Reading a nanobody interface with sigma-70

The target is the Bacillota RNA polymerase subunit sigma-70, or possibly one domain of it.

Target sequence: MRGDYEILTRLRDRDQAALETAIRRYSGYVAAVVKKTLGDDCARQDIEELTADAFVALWANAGKLRDDSDLKYWLAIVVRNASLRRRQKSVSTVPLEENLVFDRTPATQAEKRERIRQVREAVDGLEPVDREIFLRHYFWHQPVQQIAREMDKNSSAIKSRLARGREKLRKILLKEDCPI

Starting nanobody (VHH): EVQLLESGGGLVQPGGSLRLSCAASGFLFKLSGMSWVRQAPGKGPEWVSGISFFGRSTYYADSVQGRFTISRDNSKNTLYLQMNSLRAEDTAVYYCARHKRYGSFPPGSLDGIASRGQGTLVTVSS

In silico complex, binder last:
């Protein structure tokens, strides 16, 4: 997204105003990821700490990101992984990405890594609006009505875009694994 | 390197108001939870108020709840404390304080404070 490229470029120049822009644009979204990953009864302090850690990671790693990186997606991956690690200290659970894209348990670590790579490429291939809706719903587990309110769209539009995103991912994953 | 500069203190009558400011530099203010701490003459330091780096979560000691409002302007790297309905017992040196961890916010505790400024004196006297 063009706005993300400008933010990333300014972050590489150590422009702290760009960090504030990224926080303002994405912090609510990132916090929603944390809350969904940890569960509804999580402490507010945990949400705030993990959210801040994600933006610290963005600040530290801006020079390592590709020019065409999607910052929202990148932040989401970072913070979900950190939240799962925090949750594992209290309760053992299966990572949500695996539940979304694997119909079956992977047979090998190589198969698991390839599936994760395929999912990332497929999500990266979605239009920016569709990618955000998809991540909010399937990774953040936001209900459609909340997504509609926050993105200033009606629920029918959100449902339609989710259906198209599911079909696009399904075609990519089925072509890679199974001809039938 | 870390610098915290408080201002806005002064002499005010009971029931009056003051607004404290804290200019911050030398750290990622935009990702830091911040607090106000005060120290009355002859007493130990007391945590007064805290705010998350978003500015969405605010916390107050029971003694100031409903009278004081903490806020921040991340574009100016500035922390504020609006003090209303001031009382004689609010007389103290007020310190702006940075938390030990980015994002971390241990409400009601001095244990999470990494550094503070030199303070600004607030005197509430008739």

The site lies on target helices, where hydrophobic residues such as Leu19, Ile23 and Phe55 sit alongside charged ones such as Arg44, Glu48 and Glu49. Numbering is sequential along each chain and follows no antibody scheme. All structures and effects on binding here are computed predictions, not measurements.

1. The starting nanobody has no reliable pose, so its Lys30 (CDR1) and Phe53 (CDR2) have no assignable contacts. What do K30H and F53W do together? Result: The pair is predicted to be advantageous and becomes the running best. A pose emerges, with His30 against target Glu20. Trp53 contacts target Ile23, Glu48, Thr51 and Ala52 and hydrogen-bonds to the Glu48 backbone. Neither mutation can be credited alone.

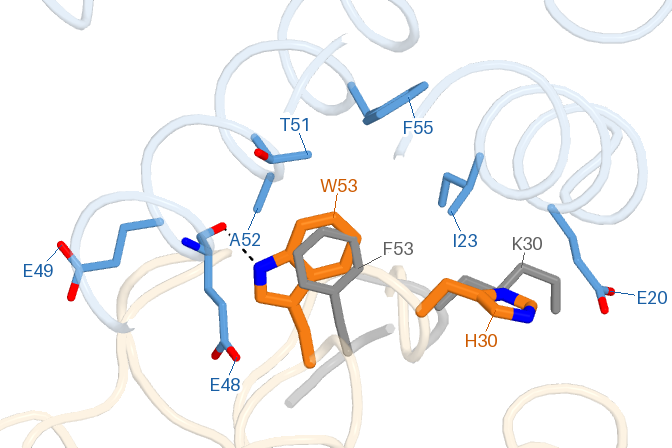
K30H and F53W near target Glu20, Ile23, Glu48 and Ala52, with old side chains gray, new ones orange and target residues blue. Throughout, dashed lines are the polar contacts of just the one model drawn; the description keeps to bonds found in a majority of the models.

2. Binder His30 rests on target Glu20. How does H30L fare? Result: It is predicted to be advantageous and is carried forward. Leu30 reaches target Leu19, Glu20 and Ile23, probably suiting this largely nonpolar patch. The pose shifts, parting binder Leu28, Phe54 and Arg101 from target Leu19, Ser27 and Asp53, respectively.

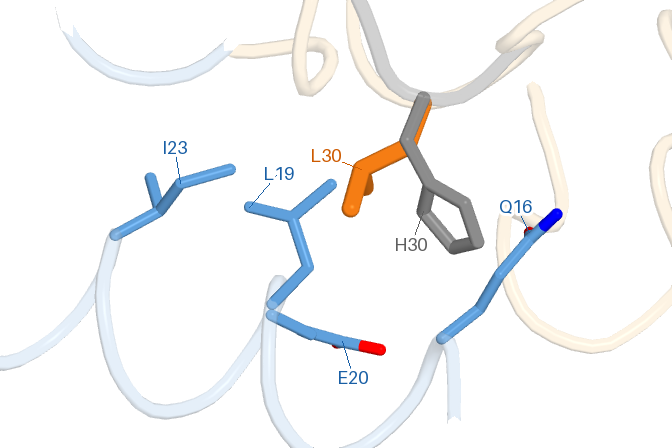
H30L near target Leu19, Glu20 and Ile23, with the old binder overlaid on the new pose.

3. In CDR1, Leu28 contacts target Trp59, and Leu31 contacts target Leu19, Phe55 and Val56. What follows from L28D with L31I? Result: This variant is predicted to be severely damaging and is dropped. No dependable pose remains. The cause could be the new charge, the altered branching or both.

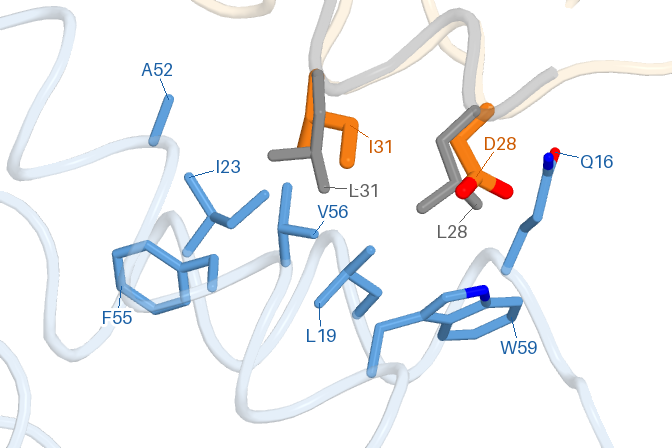
L28D and L31I beside target Leu19, Phe55, Val56 and Trp59.

4. Binder Leu30 lies against target Leu19, Glu20 and Ile23. What does L30W do? Result: The prediction is strongly damaging, so leucine stays. The nanobody no longer docks convincingly, perhaps because the indole is too bulky here.

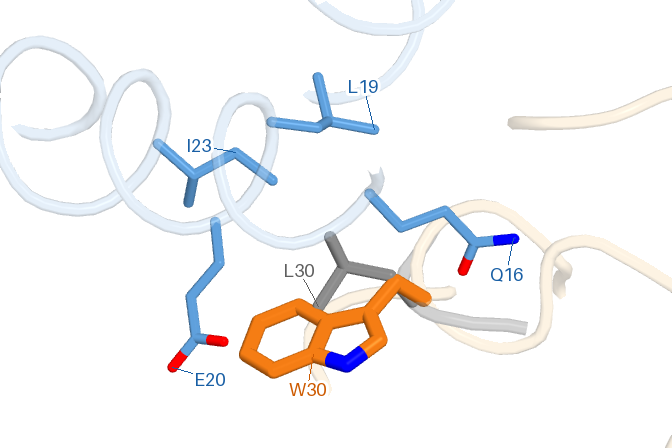
L30W beside target Leu19, Glu20 and Ile23.

5. Phe54 in CDR2 contacts target Glu20, Ile23 and Arg24. How does F54L compare? Result: Predicted to be advantageous, it joins the running best. Leu54 only grazes target Ile23 and Ser27. The pose shifts, bringing binder Arg101 onto target Glu49 and binder Ser104 onto target Gln45, while binder Trp53 loses its backbone hydrogen bond. The smaller side chain may let CDR3 settle closer.

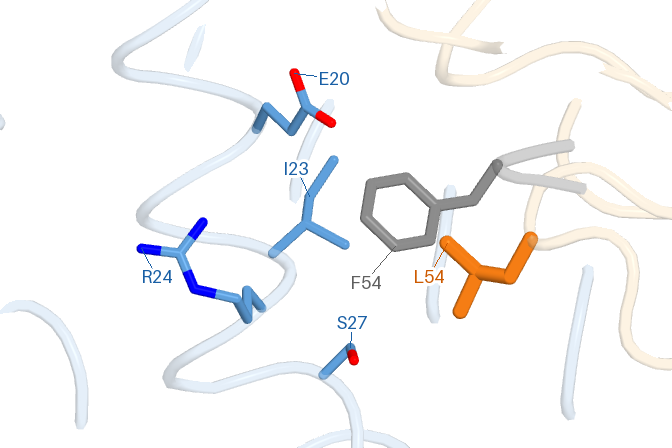
F54L near target Glu20, Ile23, Arg24 and Ser27.

6. Tyr102 in CDR3 leans on target Val56. What happens with Y102G? Result: Glycine is predicted to be highly damaging and is not kept. It just brushes target Ala52. Binder Ser104 leaves target Gln45, though binder Tyr59 gains a hydrogen bond to target Arg44. Lost ring packing and a looser loop are plausible causes.

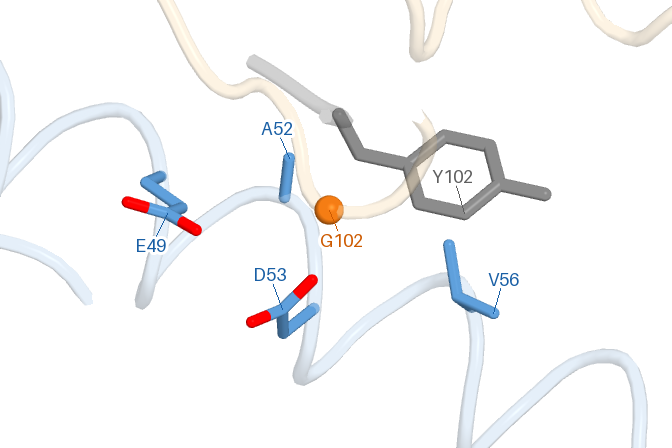
Y102G near target Ala52 and Val56.

7. Phe105 in CDR3 makes marginal contact with target Gln45. What is the effect of F105V? Result: The mutation is predicted to be advantageous and is retained. Val105 has no persistent target contact, but binder Ser104 gains a hydrogen bond to target Glu49. Binder Arg101 regains its salt bridge with target Asp53, while nearing the target's like-charged Arg86. The benefit seems indirect, perhaps through loop positioning.

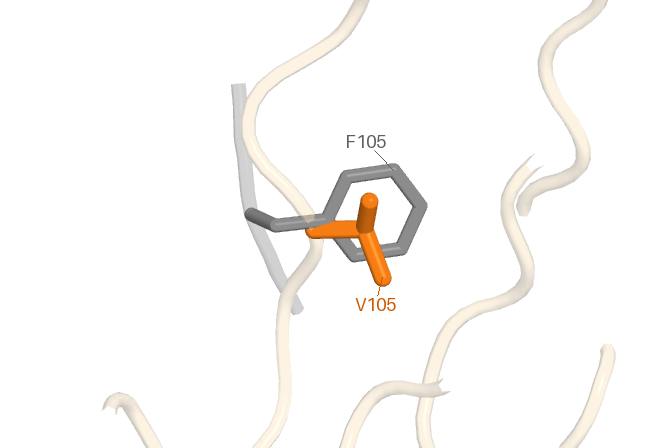
F105V, with no target residue near enough to draw.

8. Binder Ser104 contacts target Gln45 and Glu49, hydrogen-bonding to the latter. What does S104D bring? Result: It is predicted to be very damaging, leaving the running best unchanged. Asp104 lies against target Gln45 and Glu48. Binder Trp53 gains a hydrogen bond to target Glu48, but binder Ser52 and Ser57 lose theirs, and the salt bridge to target Asp53 breaks. This acidic surface probably repels another carboxylate.

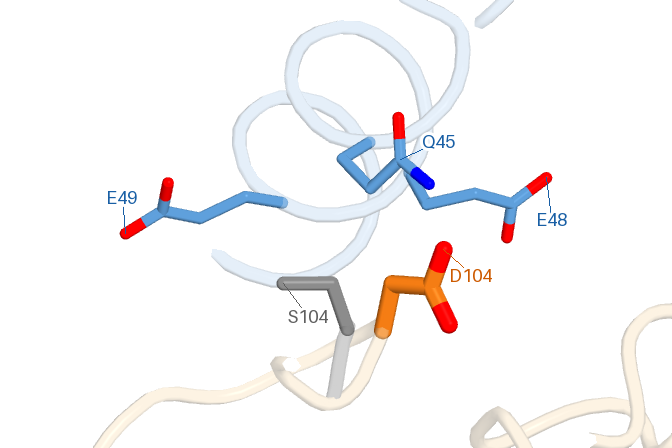
S104D near target Gln45, Glu48 and Glu49.

9. Arg101 in CDR3 forms salt bridges with target Glu49 and Asp53, close to target Arg86. How does R101E fare? Result: The charge reversal is predicted to be severely damaging and is discarded. Both bridges vanish, and Glu101 sits near target Glu49, where repulsion is likely.

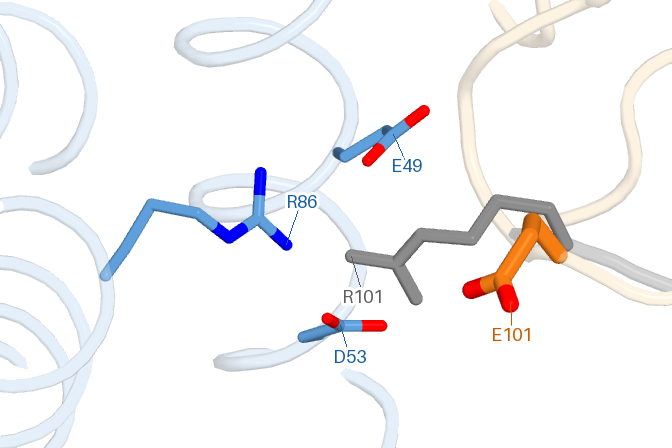
R101E near target Glu49, Asp53 and Arg86.

10. Binder Arg101 still pairs with those two target acids. What about R101Y? Result: Tyrosine is also predicted to be severely damaging, so arginine remains. Tyr101 finds no lasting target contact. Since it is neutral, losing the salt bridges appears costly even without added repulsion.

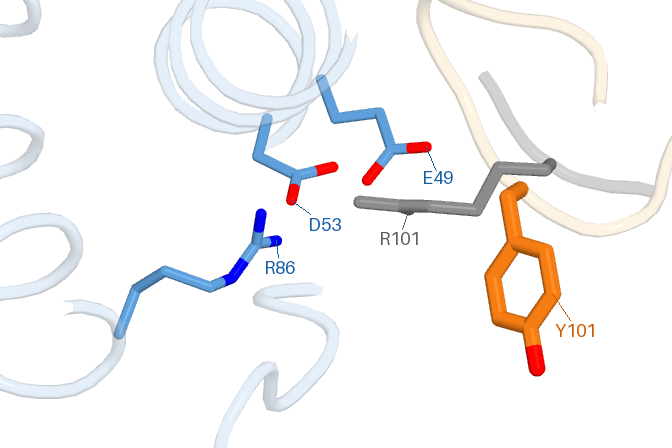
R101Y near target Glu49, Asp53 and Arg86.

11. Ser52 in CDR2 hydrogen-bonds to target Glu48. What does S52K change? Result: The variant is predicted to be damaging and is set aside. Lys52 forms a salt bridge with target Glu48 but approaches target Arg44. In the shifted pose, binder Leu31 gains packing and binder Trp53 hydrogen-bonds to target Glu48. However, Trp53 leaves target Phe55, and binder Ser57 loses its hydrogen bonds. Bulk and repulsion may outweigh the new bridge.

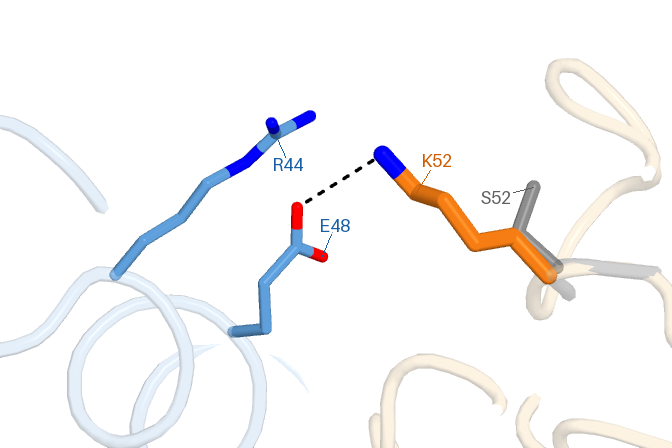
S52K near target Arg44 and Glu48, with the old binder overlaid on the new pose.

12. Arg56 in CDR2 lightly touches target Arg44. What follows from R56Q? Result: It is predicted to be tolerated, with essentially no change, and the running best keeps arginine. Gln56 rests against target Glu48, a contact that apparently adds little.

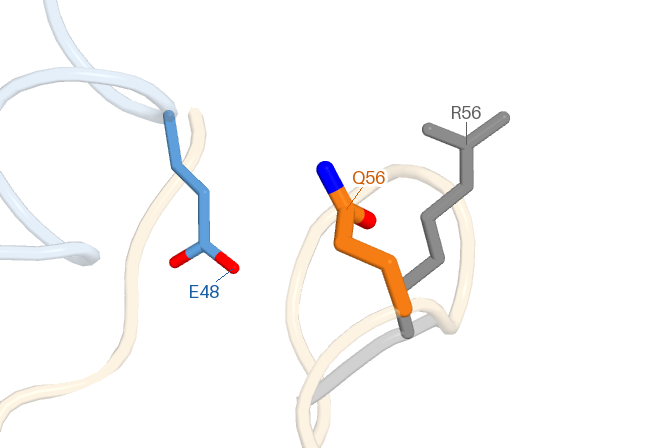
R56Q beside target Glu48.

13. Binder Leu54 skims target Ile23 and Ser27. What does the reversal L54F do now that binder Val105 is present? Result: It is predicted to be strongly damaging, and leucine stays. Phe54 again contacts target Glu20, Ile23 and Arg24, and binder Leu31 gains target Ala52. These added contacts do not explain the outcome, though it agrees with variant 5.

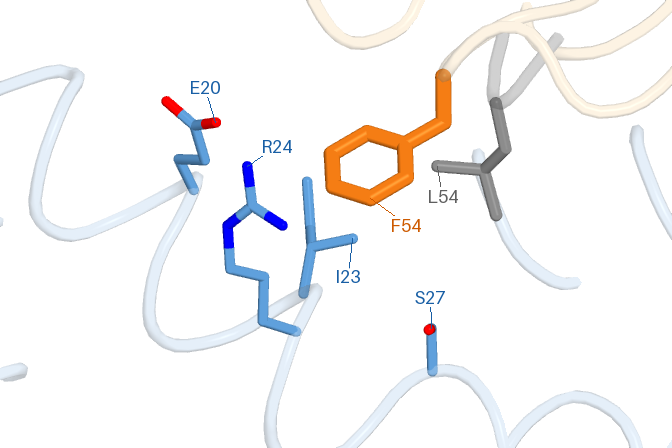
L54F near target Glu20, Ile23, Arg24 and Ser27.

14. Ser57 in CDR2 hydrogen-bonds to target Arg44 and Glu48. How does S57P compare? Result: Proline is predicted to be damaging and is not adopted. It lies against target Arg44, and binder Leu31 gains target Ile23, but this packing probably cannot replace the serine's hydrogen bonds.

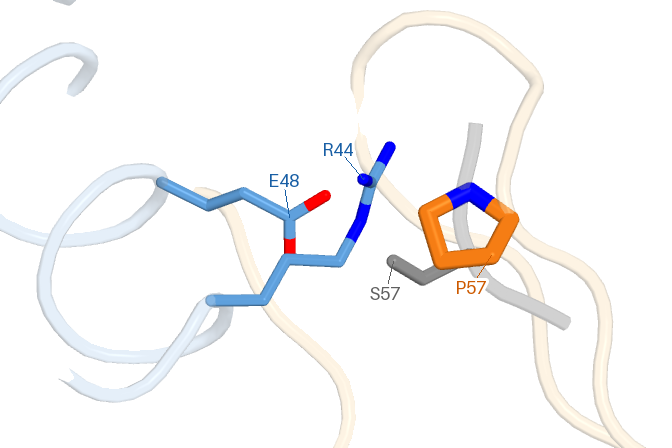
S57P beside target Arg44 and Glu48.

15. Binder Trp53 spans target Ile23, Thr51, Ala52 and Phe55. What happens with W53L? Result: A highly damaging effect is predicted, so tryptophan is kept. Leu53 reaches only target Ala52, and binder Ser57, Arg101 and Ser104 also lose contacts. The broad indole likely holds the surrounding interface in place.

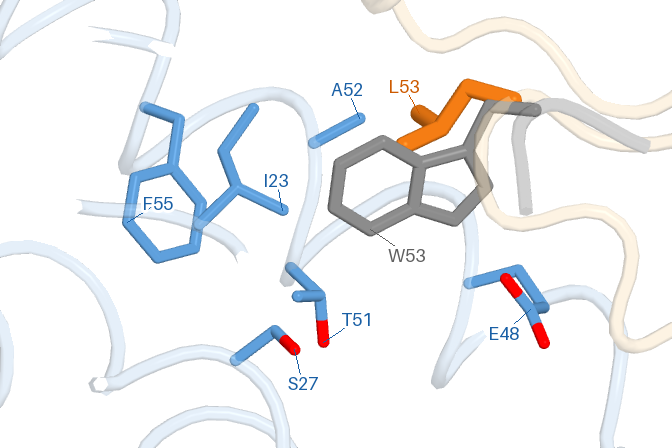
W53L near target Ile23, Thr51, Ala52 and Phe55.

16. Binder Leu30 contacts target Leu19, Glu20 and Ile23. What does L30I do? Result: The isomer is predicted to be tolerated, about level with the running best, which it does not replace. Ile30 keeps target Glu20 and Ile23 but misses Leu19, and binder Leu31 leaves target Phe55. Similar size and hydrophobicity seem sufficient.

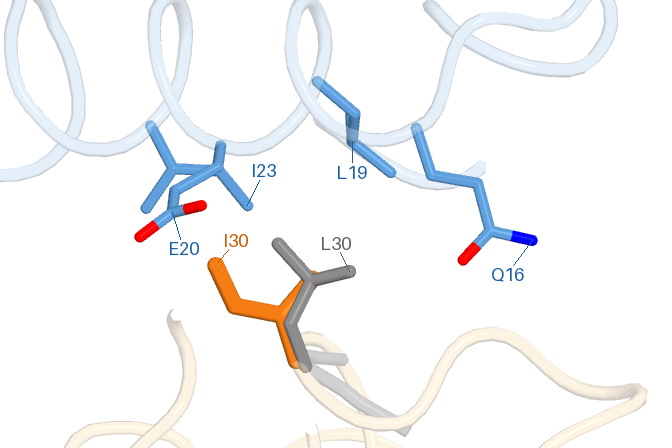
L30I near target Leu19, Glu20 and Ile23.

The overall best is variant 7, which carries K30L, F53W, F54L and F105V relative to the start. It is predicted to be far better than the starting nanobody, with a confidently modelled interface.

Final sequence: EVQLLESGGGLVQPGGSLRLSCAASGFLFLLSGMSWVRQAPGKGPEWVSGISWLGRSTYYADSVQGRFTISRDNSKNTLYLQMNSLRAEDTAVYYCARHKRYGSVPPGSLDGIASRGQGTLVTVSS

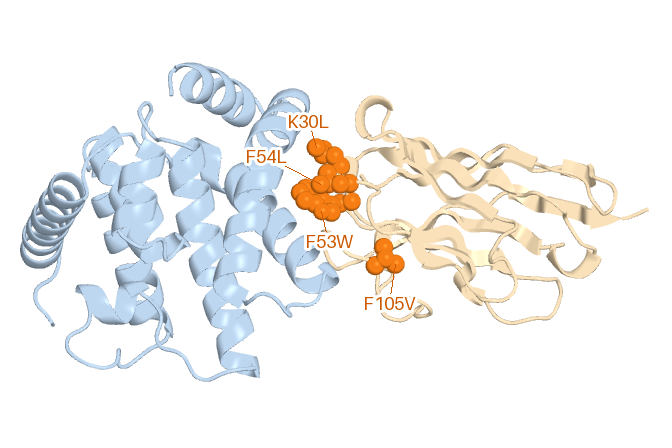
The final complex, with the target pale blue, the binder pale orange and side chains that differ from the start as orange spheres.

The predictions favor a binder that serves both the hydrophobic and the charged parts of this site. For the hydrophobic part, they favor a large aromatic at binder position 53, over target Ile23 and Phe55, a medium aliphatic at binder position 30, and binder Tyr102 against target Val56. Binder Leu28 and Leu31 complete this packing, though they are tested only together.

For the charged part, they favor binder Arg101 pairing with target Glu49 and Asp53, plus small hydrogen-bonding serines at binder positions 52, 57 and 104. At the lightly engaged binder positions 54 and 105, leucine and valine respectively are preferred to phenylalanine, while position 56 accepts arginine or glutamine. On the binder, the predictions argue against acids at 101 or 104, tyrosine at 101, tryptophan at 30, lysine at 52, proline at 57, and removing the rings at 53 or 102.